# A minibinder for an actinomycete carrier domain

The binder covers a largely helical surface of an Actinomycetes carrier domain-containing protein, where alanines and larger hydrophobic side chains lie among charged residues.

Target: MNKRDTVKAALLEIVNEVAGPVEHLDEDQLLVDQLGLESLHLARLVAVLEMELDTDPFSDTLPITSVRTVGDLLQAYDPVVLPRLGAGEPS

Starting 67-residue minibinder: PPKYQFFIVPFEKKPGTYIYLLLDENGNLLRAGLLKDFDFTVSQDGKTVTVTKKDDPDKKYEYKLPN

Folding the sequences together gives this model.
């Protein structure tokens, strides 16, 4: 299971506990304002992902406060490095 | 300067481990994660935690826990 699938699965599990069953996560969805996550939920999510992925991507250059959407979260854990052929294409 | 809130809670997925949360005064999450990179000591009254970074033992942080 790749990093993006792991992040999505962990996030979906927490969202289902908070907001009830959700069929899918859209990368444009806001974690707090649309999915209803609070600081404790986000902290649990970060801890689960640190356990499962053995990584902590957040730092002074990538603060947790910069992560607002599902897509922001995915980019933090599995940043897409595109070759120059794909320059300007978001993943 | 802004006041911080610091919490340590058990990590249910891995008993014996803890999660830390650092919040600003508005409740926004600033930092969080597994407490594996830190040693911590809770004061006898349970109102203060001292956190020491394992890879830099001269770095110590003292936080007041909420009531």
């Amino acid at each position: 299971m790749n990093k993006r699938d792991t992040v999505k699965a962990a996030l979906l599990e927490i969202v289902n506990e908070v907001a009830g069953p959700v069929e899918h996560l859209d990368e444009d969805q806001l974690l707090v304002d649309q999915l209803g996550l609070e600081s404790l939920h986000l902290a649990r999510l970060v801890a689960v992902l640190e356990m499962e992925l053995d990584t902590d991507p957040f730092s002074d250059t990538l603060p947790i406060t910069s992560v607002r959407t599902v897509g922001d979260l995915l980019q933090a854990y599995d940043p897409v490095v595109l070759p120059r052929l794909g320059a300007g294409e978001p993943s | 300067p802004p006041k911080y809130q610091f919490f340590i809670v058990p990590f249910e997925k891995k008993p014996g481990t803890y999660i830390y949360l650092l919040l600003d005064e508005n409740g926004n999450l600033l930092r969080a994660g597994l407490l594996k990179d830190f040693d911590f000591t809770v004061s006898q009254d349970g109102k203060t935690v001292t956190v020491t970074k394992k890879d830099d033992p001269d770095k110590k942080y003292e936080y007041k826990l909420p009531n």

All structures and binding outcomes here are computed, and none has been tested by experiment.

Target residues are labelled as such; all others belong to the binder. Initially, F11, I19, L21, A32 and L34 cover the helical stretch from target L40 to M51, while L29 reaches target I64. Each step alters the parent, the best design so far, and its substitutions carry forward only if the prediction improves.

## Step 1: V9I, K13E, V51I

Q: Do these substitutions make the binder stickier?

A: No, it is predicted to be about equally sticky, so the parent stays. Reversing the charge at loop position 13 trades a salt bridge with target E13 for one with target R44. I9 rests against target L40, while I51 makes no lasting contact.

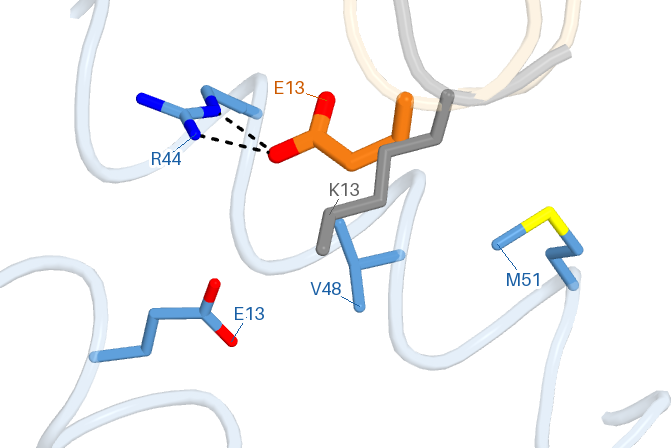
K13E beside target E13, R44, V48 and M51, with the old side chain gray, the new one orange and target residues blue. Each close-up shows one of several predicted models, with close polar atoms joined by dashes; the text counts only contacts that most of the models share.

## Step 2: L21M, A32I

Q: What verdict would you give this pair?

A: Very unfavourable; predicted binding drops sharply. Both parent strand residues touch target A43, and L21 also meets target L40. The variant has no reliable docked position, perhaps because branched isoleucine crowds the helix.

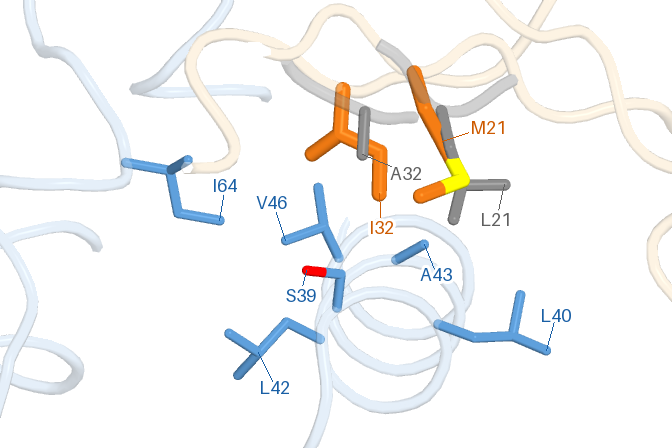
A32I and L21M near target L40, A43 and V46.

## Step 3: A32L, K36A

Q: Do these changes render the binder less effective?

A: Yes, far less effective in the model, which finds no convincing complex. Loop residue K36 only grazes target E50 and D54, so the likelier cause is leucine's bulk where A32 fits against target A43.

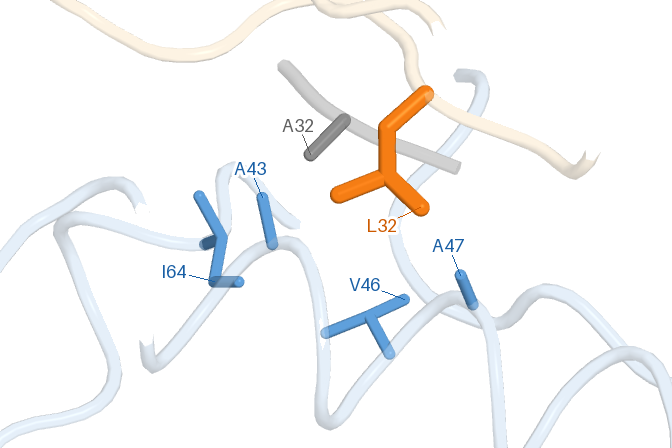
A32L near target A43, V46 and A47.

## Step 4: I19A, L29I

Q: Would this variant be a stronger or weaker candidate?

A: Much weaker, the prediction suggests, with its placement uncertain. Alanine probably cannot fill the space that strand residue I19 occupies against target A43, R44 and A47. Reshaping L29 beside target L42 and I64 may also contribute.

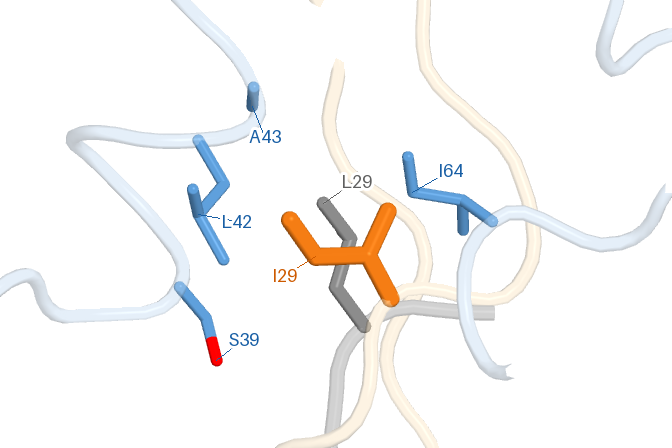
L29I near target L42, A43 and I64.

## Step 5: F11I, L34F

Q: Is this variant a weaker or stronger partner?

A: Far weaker, it appears from the model. F11 in a loop and L34 on strand 3 share target A47 and M51. No dependable arrangement emerges after the swaps, suggesting that shape matters here as well as hydrophobicity.

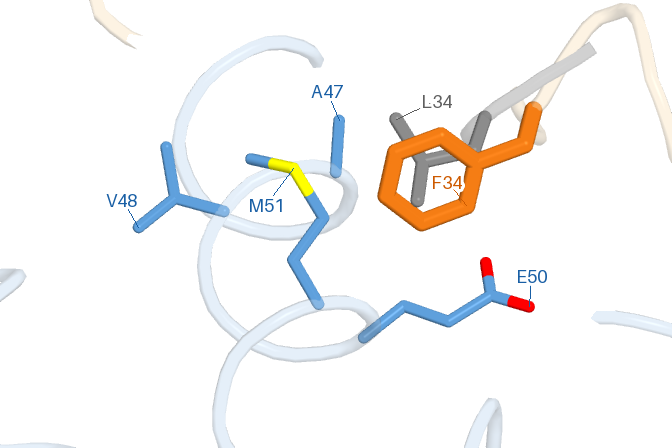
L34F near target A47, E50 and M51.

## Step 6: D37N, F38R, Y61E

Q: Would these substitutions make binding worse or better?

A: Better, by prediction, and this becomes the parent. Neutral N37 hydrogen-bonds to target E50, where D37 brought a like charge. On strand 4, R38 forms salt bridges with target E50 and D56, whereas F38 had no steady contact. These gains plausibly outweigh placing E61 near acidic target D60.

R31 also switches from target D60 to D56, and L29 and L30 gain backbone hydrogen bonds to target T65 and I64, respectively.

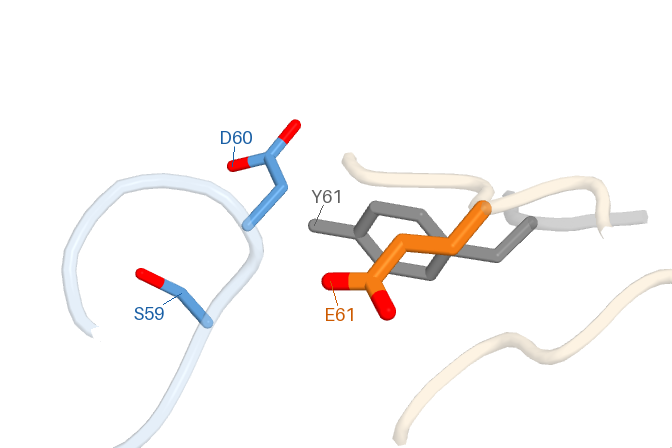
Y61E near target S59 and D60, with the old binder laid onto the new pose.

## Step 7: F11S, A32F, R38Y

Q: Does this trio make the binder stickier?

A: No, far less sticky in the prediction, with no trustworthy binding geometry. Serine removes the ring covering target V48 and M51, phenylalanine adds bulk facing target A43, and tyrosine lacks R38's charge. Any could be responsible.

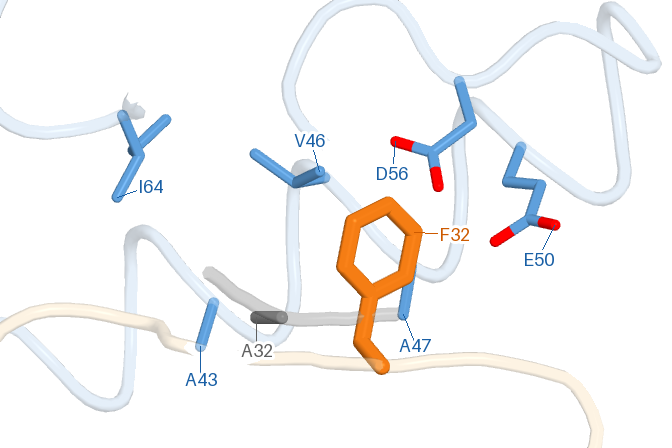
A32F near target A43, V46 and A47.

## Step 8: K13E, F40Y

Q: What is your verdict on these substitutions?

A: Favourable; predicted binding goes up, and both are kept. The binder's E13 lies against target R44 and V48, pairing with that arginine where K13 paired with target E13. Position 40 stays off the interface. Since K13E brought no net gain in step 1, its value may depend on accompanying changes.

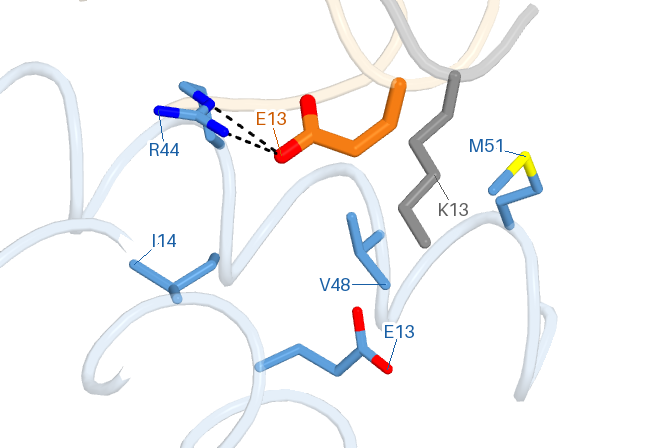
K13E near target E13, R44 and V48.

## Step 9: R31L, G33F, E61Y

Q: Do these changes leave the binder less effective?

A: Yes, it is predicted to be much less effective. On strand 3, R31 forms a salt bridge with target D56 and hydrogen-bonds to the backbone of target F58. Leucine can do neither, and F33 and Y61 merely brush the target.

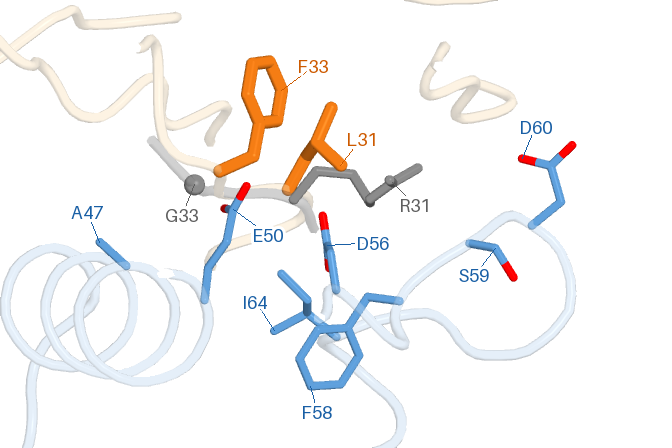
R31L and G33F near target E50, D56 and F58.

## Step 10: R31K, R38K, E61Y

Q: Would this be a stronger or weaker candidate?

A: Far weaker, it seems from the computation. K38 retains the bridges to target E50 and D56. K31 bonds to the target backbone but loses the bridge to target D56, a residue K53 also releases. Positive charge alone apparently falls short; arginine's reach and flat tip may matter.

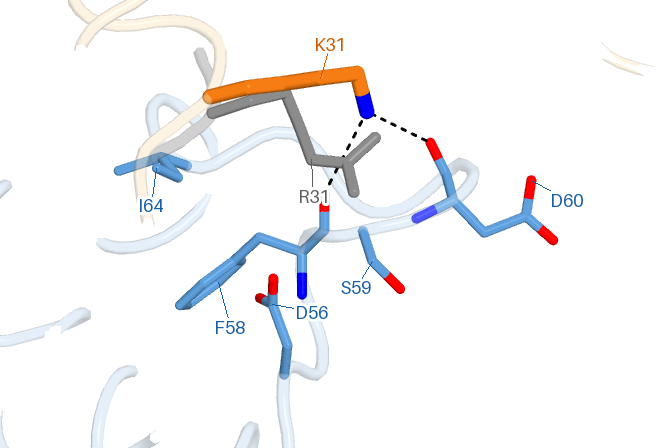
R31K near target D56, F58 and D60.

## Step 11: E13D, L21F, R31M

Q: Is this a weaker or stronger partner for the target?

A: Weaker, as modelled. The shorter D13 scarcely reaches target R44, and uncharged M31 gives up target D56 and F58. F21 still covers target L40 and A43, so the lost polar contacts are the likelier explanation.

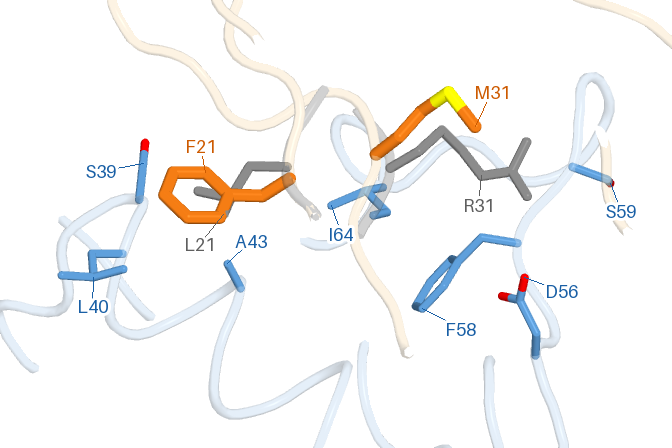
R31M and L21F near target L40, A43, D56 and F58.

## Step 12: P1S, K64T

Q: Hypothetically, would these substitutions worsen or improve binding?

A: They improve predicted binding and join the parent. Neither the N-terminal residue nor position 64 on strand 6 steadily touches the target, before or after, so contacts do not explain the gain.

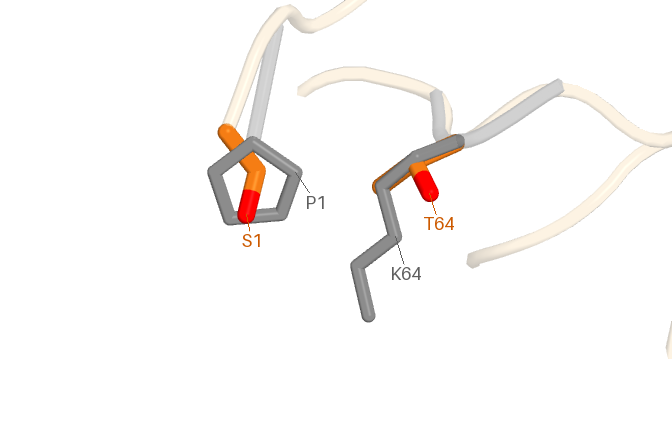
P1S and K64T, with no target residue close enough to draw.

## Step 13: R31G, N37Q

Q: Does this pair make the binder stickier?

A: No, it is expected to be far less sticky. Glycine removes the side chain holding target D56, F58 and S59. Q37 keeps an amide but loses the hydrogen bond to target E50, perhaps because of its extra length.

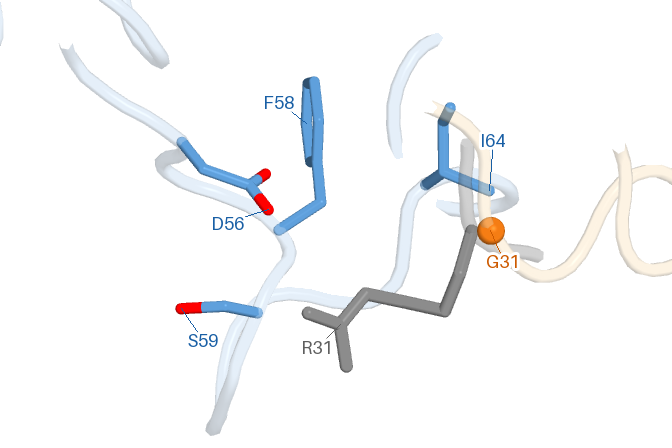
R31G near target D56, F58 and S59.

## Step 14: G27L, L29I, R31I

Q: What verdict does this combination earn?

A: Unfavourable; computed binding falls steeply. L27 preserves the backbone hydrogen bond to target S39. I29 keeps its hydrophobic partners, but the backbone bonds to target I64 and T65 disappear, and I31 cannot pair with target D56. Together these losses probably loosen this edge of the interface.

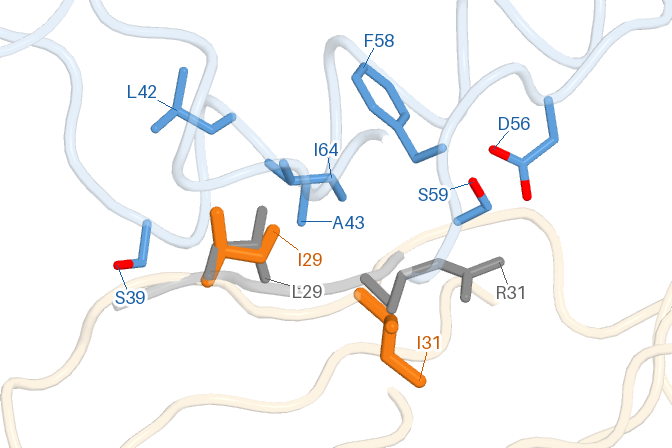
L29I and R31I near target L42, D56, F58 and I64.

## Step 15: E12G, L29A

Q: Do these substitutions render the binder less effective?

A: Yes, far less, by prediction. Loop positions 12 and 13 both lose their salt bridges with target R44. A29 keeps its backbone bond to target T65 but no longer reaches target L42 and A43, probably leaving that patch underfilled.

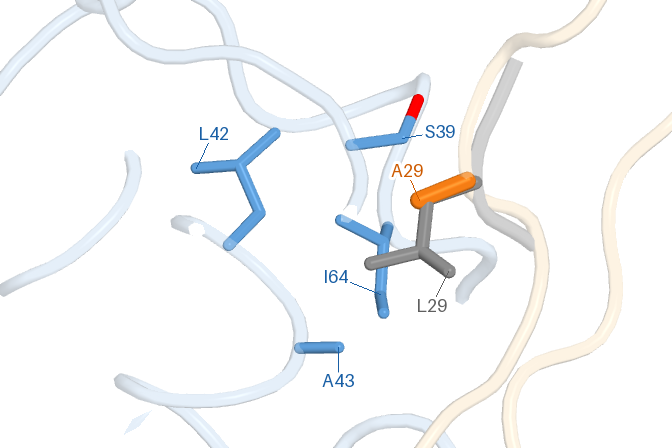
L29A near target L42, A43 and I64.

## Step 16: L23M, D55S

Q: Would this variant be a stronger or weaker candidate?

A: Stronger, the model suggests, and it becomes the parent. Position 23 on strand 2 only skims target S39 with either side chain, and loop position 55 has no lasting contact. The interface offers no clear explanation.

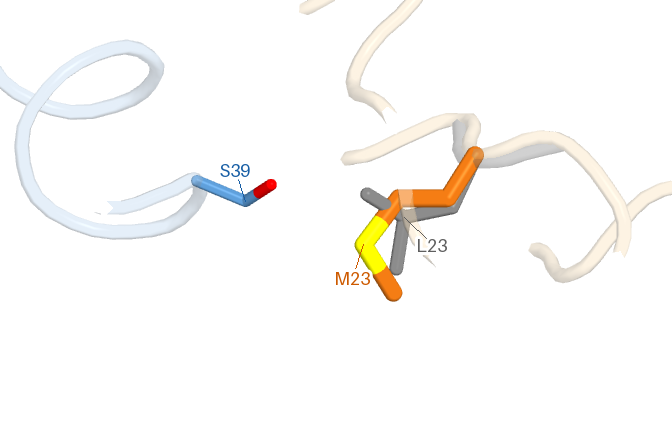
L23M near target S39.

## Step 17: V9Y, R38Y

Q: Is this variant a weaker or stronger partner?

A: Much weaker, it appears from the prediction. Y9 on strand 1 gains packing against target L40, but Y38 forfeits the bridges to target E50 and D56, and K53 loses contacts with that aspartate. The added packing seemingly cannot replace charge pairing.

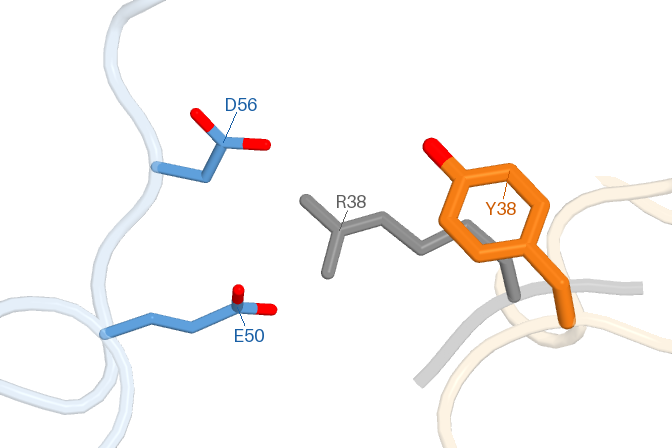
R38Y near target E50 and D56.

## Step 18: F11V, L34R

Q: Would these changes make the binder worse or better?

A: Far worse in predicted binding, with no credible docking. Valine offers less surface than F11, and arginine puts a charge where L34 meets nonpolar target A47 and M51. Nearby target E50 apparently does not compensate.

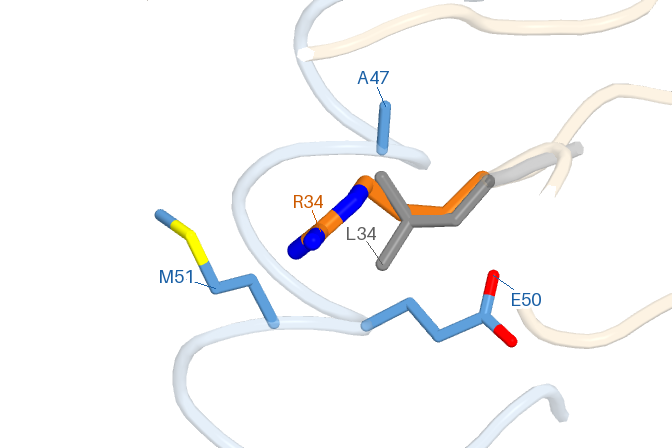
L34R near target A47, E50 and M51.

## The resulting design

The best design comes from step 16 and is predicted to bind far better than the start, with a confidently modelled interface. It carries P1S, K13E, L23M, D37N, F38R, F40Y, D55S, Y61E and K64T.

Final sequence: SPKYQFFIVPFEEKPGTYIYLLMDENGNLLRAGLLKNRDYTVSQDGKTVTVTKKSDPDKKEEYTLPN

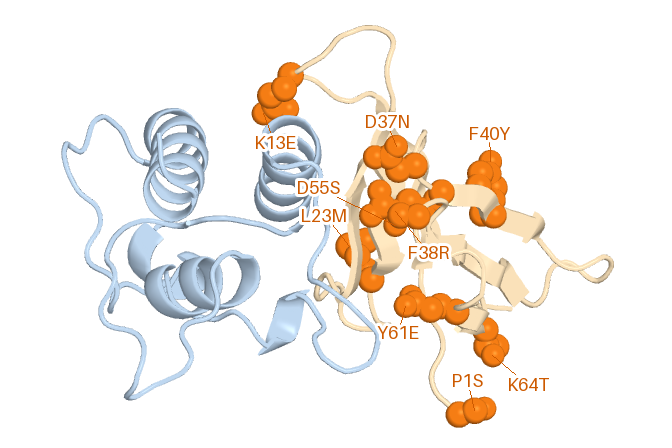
The final complex, with the target pale blue, the binder pale orange and side chains that differ from the start as orange spheres.

## What this target wants

The predictions favour a closely fitted hydrophobic centre: F11 and L34 over target A47 and M51, I19, L21 and a small A32 around target A43, and L29 against target L42 and I64. Backbone bonds from positions 29 and 30 fasten the edge at target T65 and I64.

Around that centre, they favour complementary polar groups: arginines at 31 and 38 and lysine at 53 toward the acidic patch of target E50 and D56, neutral asparagine at 37, and glutamates at 12 and 13 toward target R44.

Because substitutions come in groups, individual preferences remain inferences. The predictions nonetheless argue against enlarging A32, shrinking F11, I19 or L29, adding bulk or charge at 34, and replacing R31 or R38.